Side-chain recognition between a thiolase and a helical minibinder

The target was a protein from Pseudomonadota annotated as a thiolase, possibly one domain of a larger chain. Its binding site combined a face of β-strands with neighboring loops rich in proline. Every structure and outcome described here was computed, and none was measured.

Target sequence: MSTYLPTQLPGPQPDLDDQPFWDFCKARELRIQACADCGKLRHPPMPACPACRSMRTTWRAVPGTGTVFSFTVCHYPAHASLKDVVPYNVSVVLLDGTDDIRIVSNVIDAEPDEIAIGMRVALAWDEVADGQVLPRFRRAP

Starting binder, 71 residues: SLKEEVIRILERYIARLEAAVREGDYREYEGLTLFRLQLNQVKHADSEEIIKKVFRDFRRFMKREYGMNVS

Folding the sequences together gives this model.
Amino acid sequence: MSTYLPTQLPGPQPDLDDQPFWDFCKARELRIQACADCGKLRHPPMPACPACRSMRTTWRAVPGTGTVFSFTVCHYPAHASLKDVVPYNVSVVLLDGTDDIRIVSNVIDAEPDEIAIGMRVALAWDEVADGQVLPRFRRAP
Amino acid sequence: SLKEEVIRILERYIARLEAAVREGDYREYEGLTLFRLQLNQVKHADSEEIIKKVFRDFRRFMKREYGMNVS
Repeated sequence: MSTYLPTQLPGPQPDLDDQPFWDFCKARELRIQACADCGKLRHPPMPACPACRSMRTTWRAVPGTGTVFSFTVCHYPAHASLKDVVPYNVSVVLLDGTDDIRIVSNVIDAEPDEIAIGMRVALAWDEVADGQVLPRFRRAP
Repeated sequence: SLKEEVIRILERYIARLEAAVREGDYREYEGLTLFRLQLNQVKHADSEEIIKKVFRDFRRFMKREYGMNVS
């Protein structure tokens, strides 16, 4: 269906540590890795807690709302399939319900000149050609 | 040139972040992702206006994330 970026763009290649994140995205749940012993959130997924070194992990659901922490505008396509969609934003979103968890994504309903640091955004799921589901963001009040 | 200077700066910080990630500091992955995109943008830029915009975004991130003023 309609997407911000072409569906031919290669999807993520999950590994052992981040596979659960992508599985939850397929179920349209945004979950962030959390230490099962001390509760510390972390992203990207990694084997050990940076706070207490525990290898025990769990996955915390988060609201899916946030703010633009930083962004850049791509005027040259990062992949050949993006040739016709330049310019496009790449935005770092600070997730509500967390102290410091940020994800790199896109704001799908904003022109490059409309992106601003501090802008409120909300999750917009993007299903791409291979059945993977990506967390994108749209502007929110 | 401006292009060459910005490329040199970006490559320096990318190398520092790559080293940090190799040592297990995955908190730097976000910056590494952005800086690699920005390097690609600058290398292929067809105007100094684009280079200045990309570099402004880079400087803003450096200030907000690390408290550093990059000149």

The binder presented its second and third helices to the site. Helix 2 ran from the target's Pro44 and Met46, across Val90 and Val92, to the loop bearing His75 and Tyr76. Helix 3 lay along Phe69, Ser70 and Thr72. Each variant carried one mutation and was compared with the template, the best design up to that point. Mutated positions always belong to the binder.

Mutation of glutamine 41 to aspartate, in helix 2, made predicted binding stronger. The glutamine had rested against the target's Cys74 and Tyr76 and hydrogen-bonded to the backbone of His75 and Tyr76. Aspartate kept those bonds, settled against Cys74 and His75, and added a hydrogen bond to the His75 side chain. A short carboxylate probably suited a loop offering both backbone and imidazole donors. The binder's Leu37 also reached Cys74, and this variant became the template.

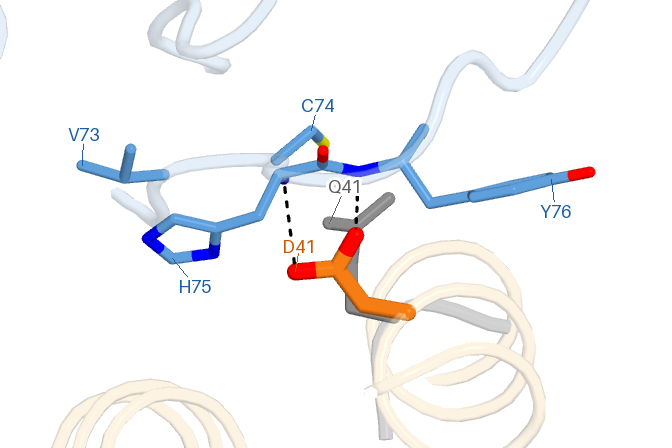
Glutamine 41 to aspartate beside Cys74, His75 and Tyr76, with the old side chain gray, the new one orange and target residues blue. In every panel, a dashed line is a polar contact in that particular model; some don't hold up in repeat predictions, and the text doesn't count them.

Changing arginine 27 to histidine, also in helix 2, left predicted binding about the same. Neither side chain made lasting contact with the target, and the template was kept.

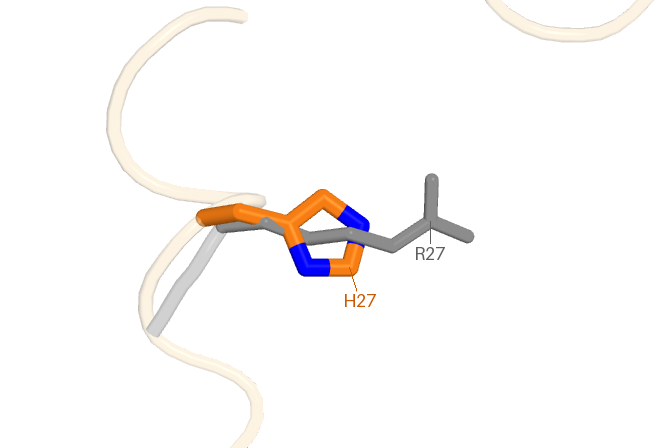
Arginine 27 to histidine, with no target residue near enough to be drawn.

Threonine 33 to isoleucine was predicted to be harmless. On helix 2, the threonine had only grazed the target's Val104, whereas isoleucine lay against it. The added nonpolar contact brought no clear advantage and was not carried forward.

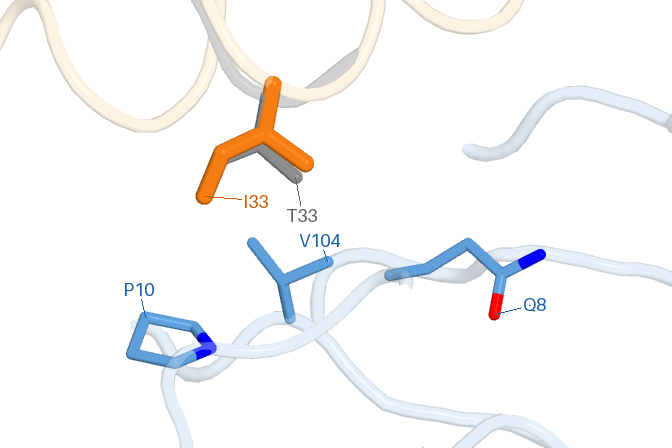
Threonine 33 to isoleucine, near the target's Gln8, Pro10 and Val104.

Shortening glutamate 65 to aspartate, in helix 3, was predicted to be harmful. Both acids formed a salt bridge with the target's Arg102, and aspartate also touched Phe69. The contacts did not explain the loss, and the mutation was set aside.

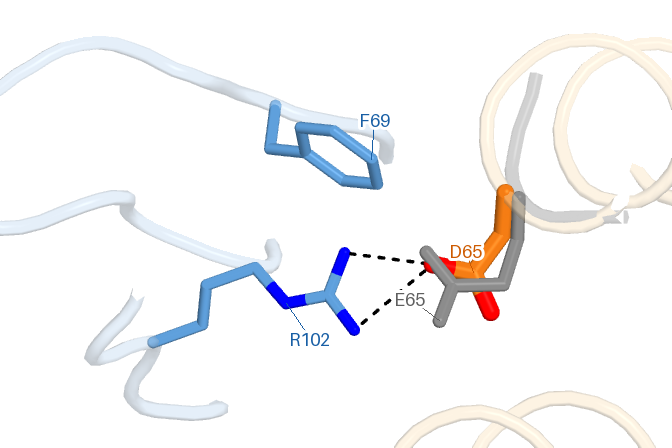
Glutamate 65 to aspartate, with the target's Phe69 and Arg102.

With valine 54 mutated to asparagine, predicted binding was much weaker, and the binder could no longer be placed reliably on the target. The valine had made only glancing contact with the target's His75. It may have mattered more as nonpolar support for helix 3, a role that asparagine, polar and poor at forming helices, would fill badly. Valine stayed.

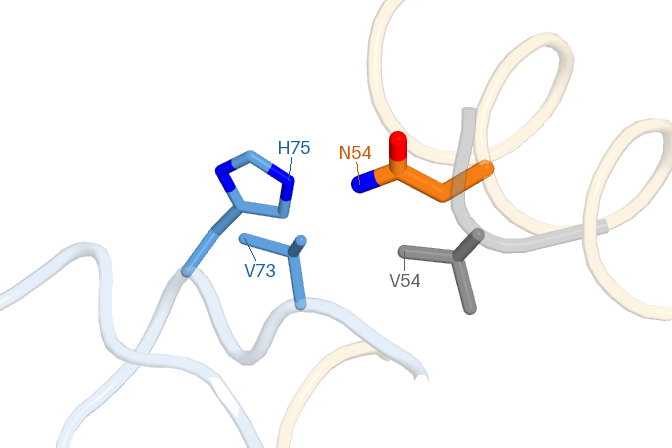
Valine 54 to asparagine, near the target's Val73 and His75.

Its neighbor in helix 3 was next, and lysine 53 to leucine made little difference to predicted binding. Both side chains merely brushed the target's His75, so neither charge nor nonpolar bulk seemed important here. The template was unchanged.

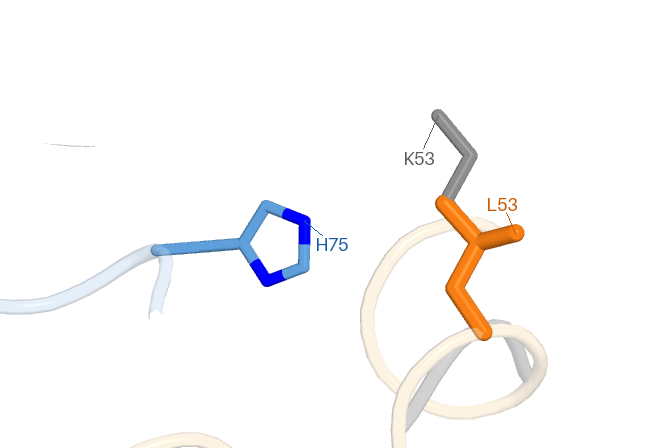
Lysine 53 to leucine, beside the target's His75.

The charge reversal of arginine 12 to glutamate was predicted to be harmless. This helix 1 position did not engage the target with either side chain, and the mutation was not adopted.

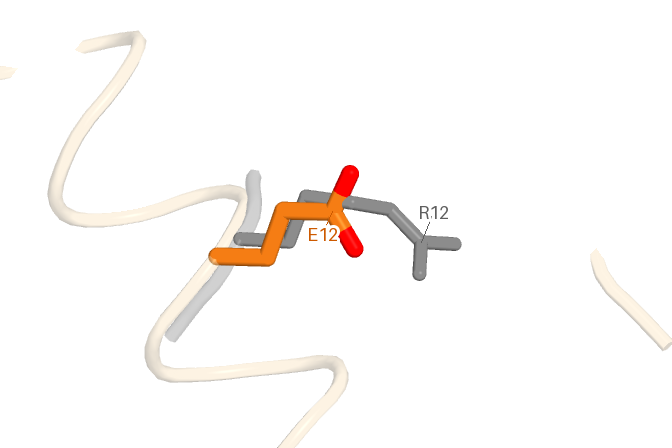
Arginine 12 to glutamate, with no target residue within drawing range.

Glutamine 38 to arginine, in helix 2, was predicted to be very harmful. The glutamine had lain against the target's Thr72 and hydrogen-bonded to it. Arginine still touched Thr72 but bonded to the backbone of Phe71 instead. Meanwhile the binder's Asp57 lost its hold on Thr72 and on the backbone of Val73. The long, charged side chain appeared to disrupt a polar cluster shared by both helices, and glutamine was retained.

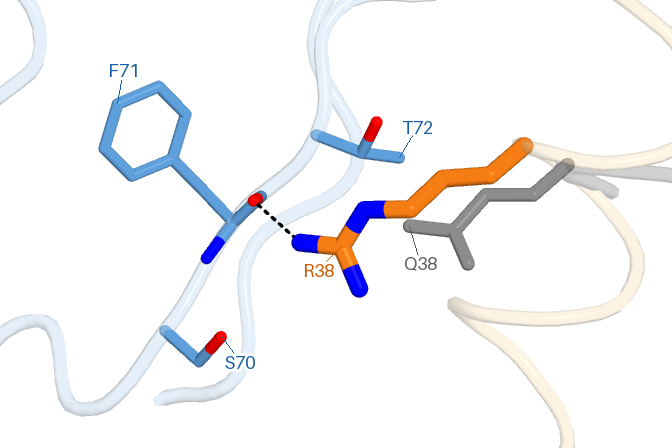
Glutamine 38 to arginine, with the target's Ser70, Phe71 and Thr72.

Replacing glutamate 65 with lysine gave stronger predicted binding. The salt bridge to the target's Arg102 disappeared, and the lysine lay against Phe69 with its positive charge near that arginine. Elsewhere, the binder's Tyr29 gained contact with Pro12, while its Asp57 and Arg60 lost hydrogen bonds to the target backbone. Lysine's long aliphatic stem may have suited the Phe69 ring, but aspartate had also touched that ring and fared worse, so the contacts did not fully account for the gain. This variant, carrying Asp41 and Lys65, became the template.

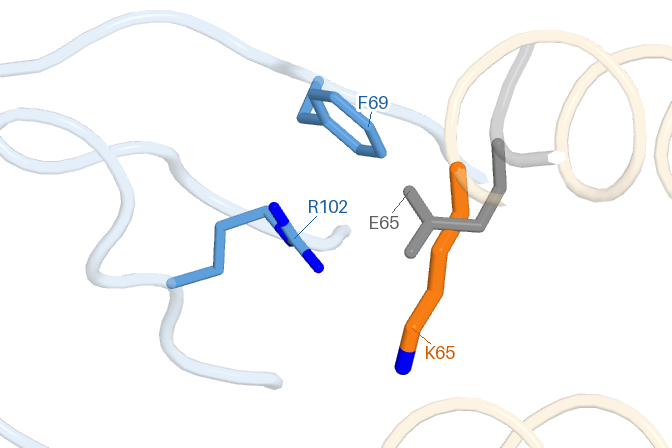
Glutamate 65 to lysine, between the target's Phe69 and Arg102.

Predicted binding was essentially unchanged by arginine 27 to tyrosine. In the new template the arginine touched the target's Pro50, and tyrosine covered Met46 as well. However, the binder's Tyr29 parted from Pro12 and its Glu30 no longer lay against Arg102. Gains and losses may have balanced, and arginine stayed.

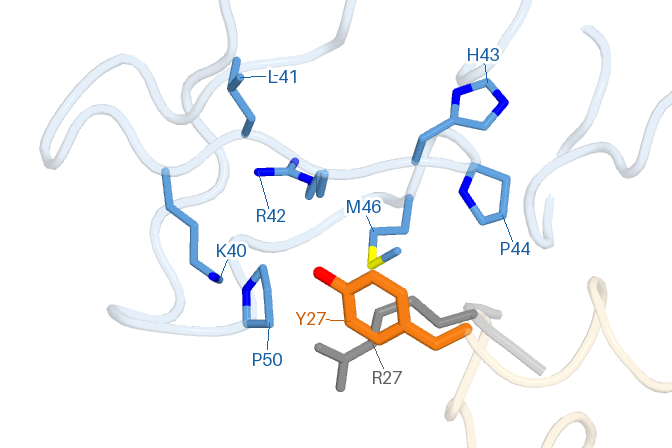
Arginine 27 to tyrosine, with target residues including Pro44, Met46 and Pro50.

Tyrosine 29 to phenylalanine, in helix 2, was predicted to be harmless. The ring shifted from the target's Pro10 and Pro12 to Gly11 and Pro12. Aromatic faces stack well against proline, and the hydroxyl seemed dispensable. The template was kept.

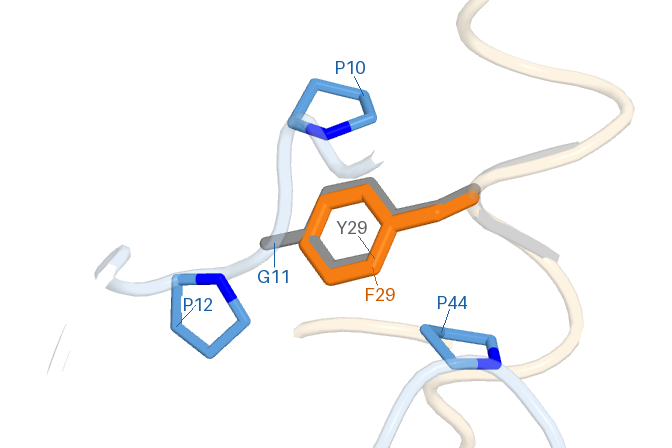
Tyrosine 29 to phenylalanine, beside the target's Pro10, Gly11 and Pro12.

Enlarging leucine 37 to phenylalanine left predicted binding where it was. The leucine had contacted the target's Cys74 and Val90, and the ring extended to Ala78 and Tyr88. Among other shifts along helix 2, the binder's Leu34 left Val92 and its Gln38 lost the hydrogen bond to Thr72. The pocket apparently accepted more bulk at the expense of neighboring contacts, and the mutation was not carried forward.

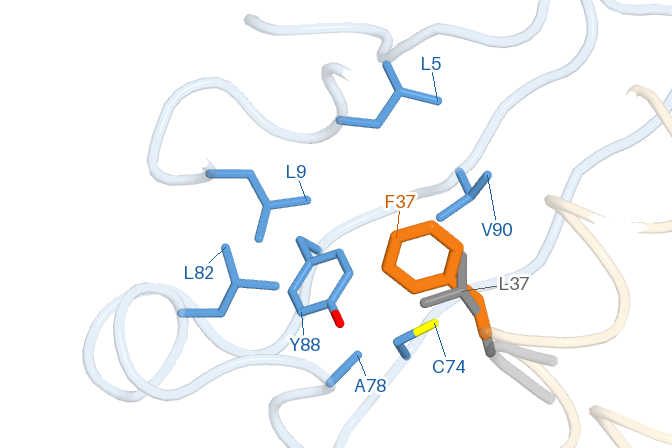
Leucine 37 to phenylalanine, among target residues including Cys74, Ala78, Tyr88 and Val90.

Asparagine 40 to glutamate had no appreciable effect on predicted binding. The asparagine had skimmed the target's Tyr76, Pro77 and Ala78, and glutamate skimmed only Tyr76. This helix 2 position seemed too peripheral for the added charge to matter, and the template stood.

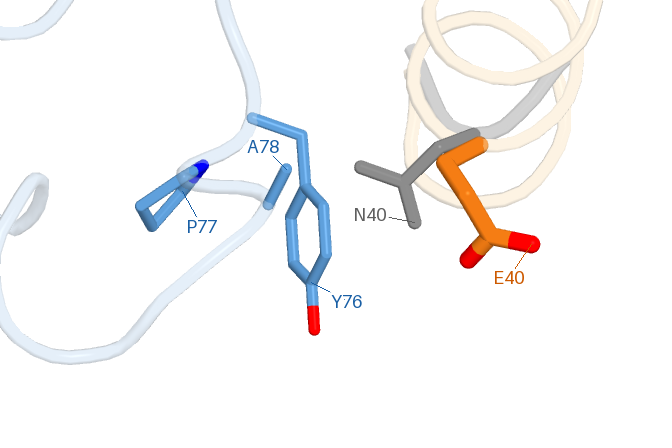
Asparagine 40 to glutamate, near the target's Tyr76, Pro77 and Ala78.

When aspartate 41 was mutated to leucine, predicted binding became far weaker, and no dependable arrangement of the complex emerged. Leucine could make none of the aspartate's hydrogen bonds to the target's His75 and Tyr76. Since glutamine had also bonded to that backbone, the loop probably needed a polar partner. Aspartate was retained.

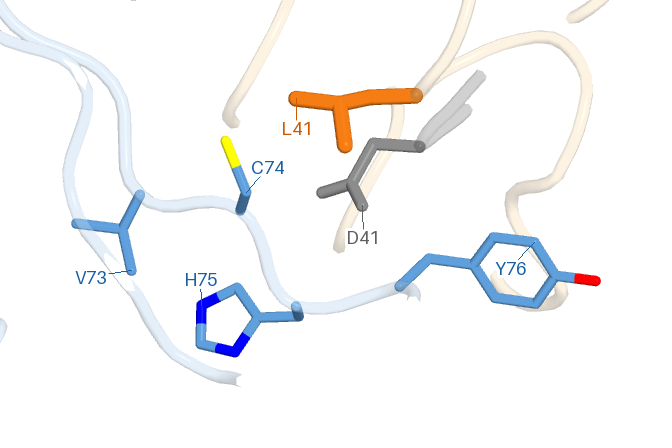
Aspartate 41 to leucine, with the target's Val73, Cys74, His75 and Tyr76.

Leucine 34 to glutamate was predicted to be severely harmful and left the binder's placement uncertain. From the middle of helix 2, the leucine had covered the target's Val90 and Val92. A carboxylate there would probably give up its water with no partner in return. Leucine stayed.

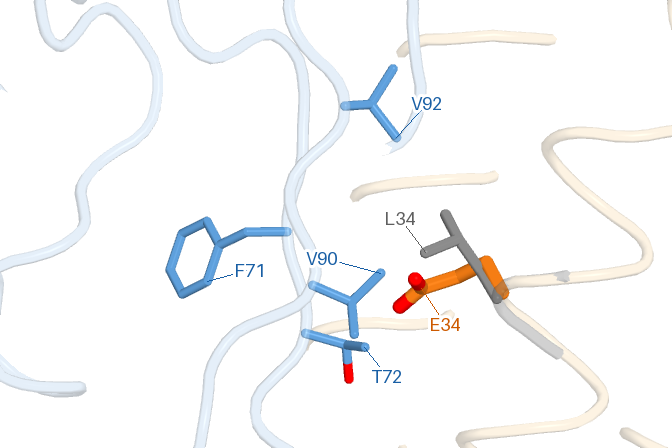
Leucine 34 to glutamate, overlaid on the template's pose beside the target's Phe71, Thr72, Val90 and Val92.

Trimming glutamine 38 to asparagine was predicted to be harmless. The shorter amide lost its close fit against the target's Thr72 but kept the hydrogen bond, and the binder's Asp57 and Arg60 regained their bonds to the target backbone. Set beside the arginine variant, this suggested room for either neutral amide but not for a long cation. The template was unchanged.

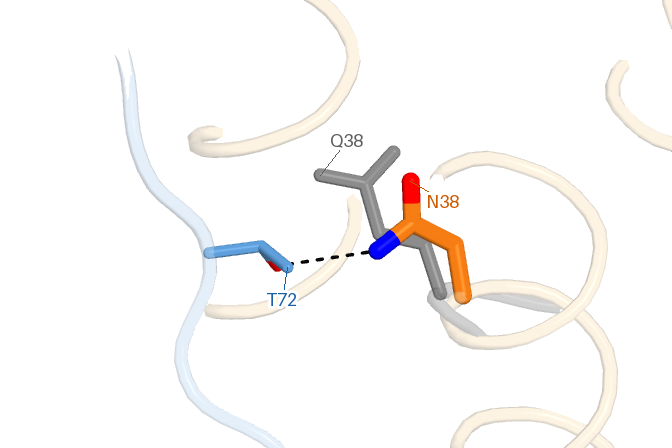
Glutamine 38 to asparagine, beside the target's Thr72.

Threonine 33 to asparagine left predicted binding much as before. The threonine's faint contacts with the target's Thr7 and Val104 vanished. As isoleucine had also been neutral, the position appeared to contribute little, and threonine was kept.

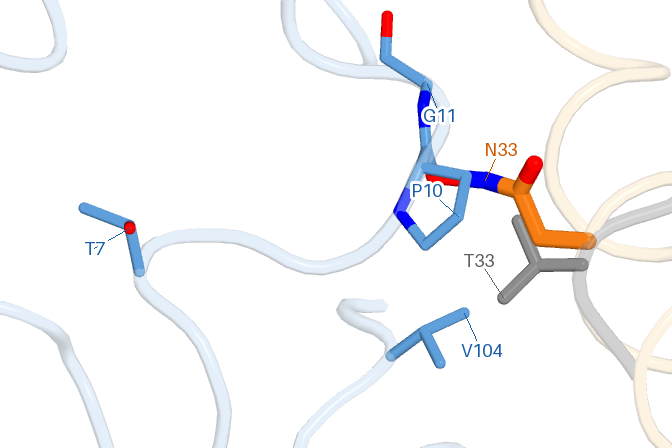
Threonine 33 to asparagine, near the target's Thr7, Pro10, Gly11 and Val104.

Mutating arginine 27 to glycine was predicted to be harmless. Contact with the target's Pro50 was lost, and glycine came only marginally close to His43, Pro44 and Met46. Together with the histidine and tyrosine variants, this implied that no particular side chain was needed here. The mutation was not adopted.

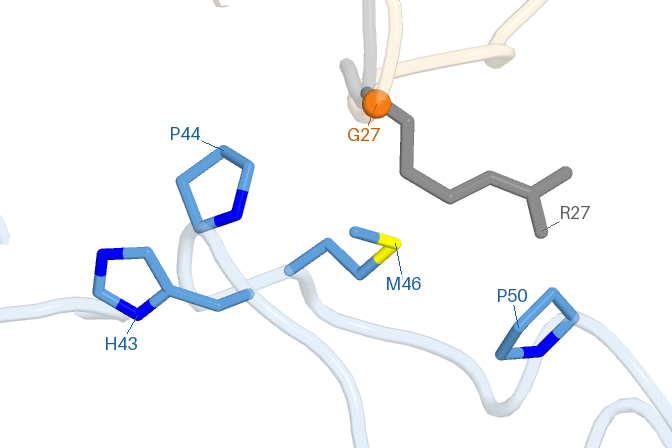
Arginine 27 to glycine, with the target's His43, Pro44, Met46 and Pro50.

The best design overall therefore carried two mutations, glutamine 41 to aspartate and glutamate 65 to lysine. Its interface was modeled with confidence, and its predicted binding was much stronger than that of the starting binder.

Final binder: SLKEEVIRILERYIARLEAAVREGDYREYEGLTLFRLQLNDVKHADSEEIIKKVFRDFRRFMKRKYGMNVS

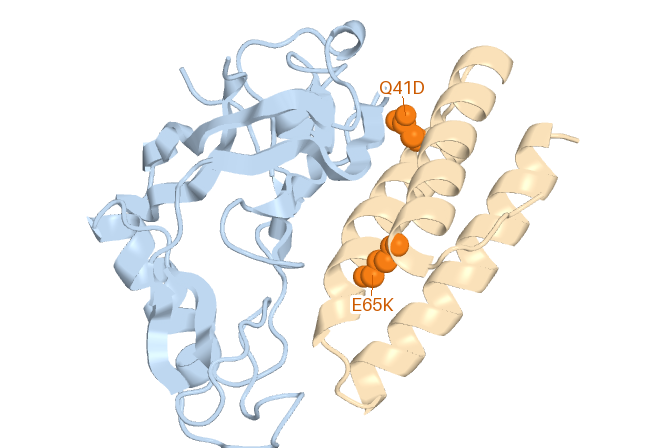
The final complex, with the target pale blue, the binder pale orange and the side chains that differ from the start as orange spheres.

For this target, the predictions favored a nonpolar center flanked by well-placed hydrogen bonds. The center was binder Leu34 on the target's Val90 and Val92, with leucine or phenylalanine at position 37 against Cys74. Position 41 called for a polar acceptor facing the His75 and Tyr76 loop, with aspartate preferred, and position 38 for a neutral amide bonded to Thr72. Position 65, beside the target's Phe69, did better with lysine than with either acid, despite the nearby Arg102. Either aromatic ring tried at position 29 served against the target's Pro12. Binder Tyr26, Glu30, Asp57, Phe61 and Arg64 also lined the interface, but were never mutated.

The predictions disfavored an acid at position 34, arginine at 38, a hydrophobic residue at 41, aspartate at 65 and asparagine in place of Val54. Positions 12, 27, 33, 40 and 53 tolerated the mutations tried, and extra contact at these outlying sites did not make predicted binding stronger.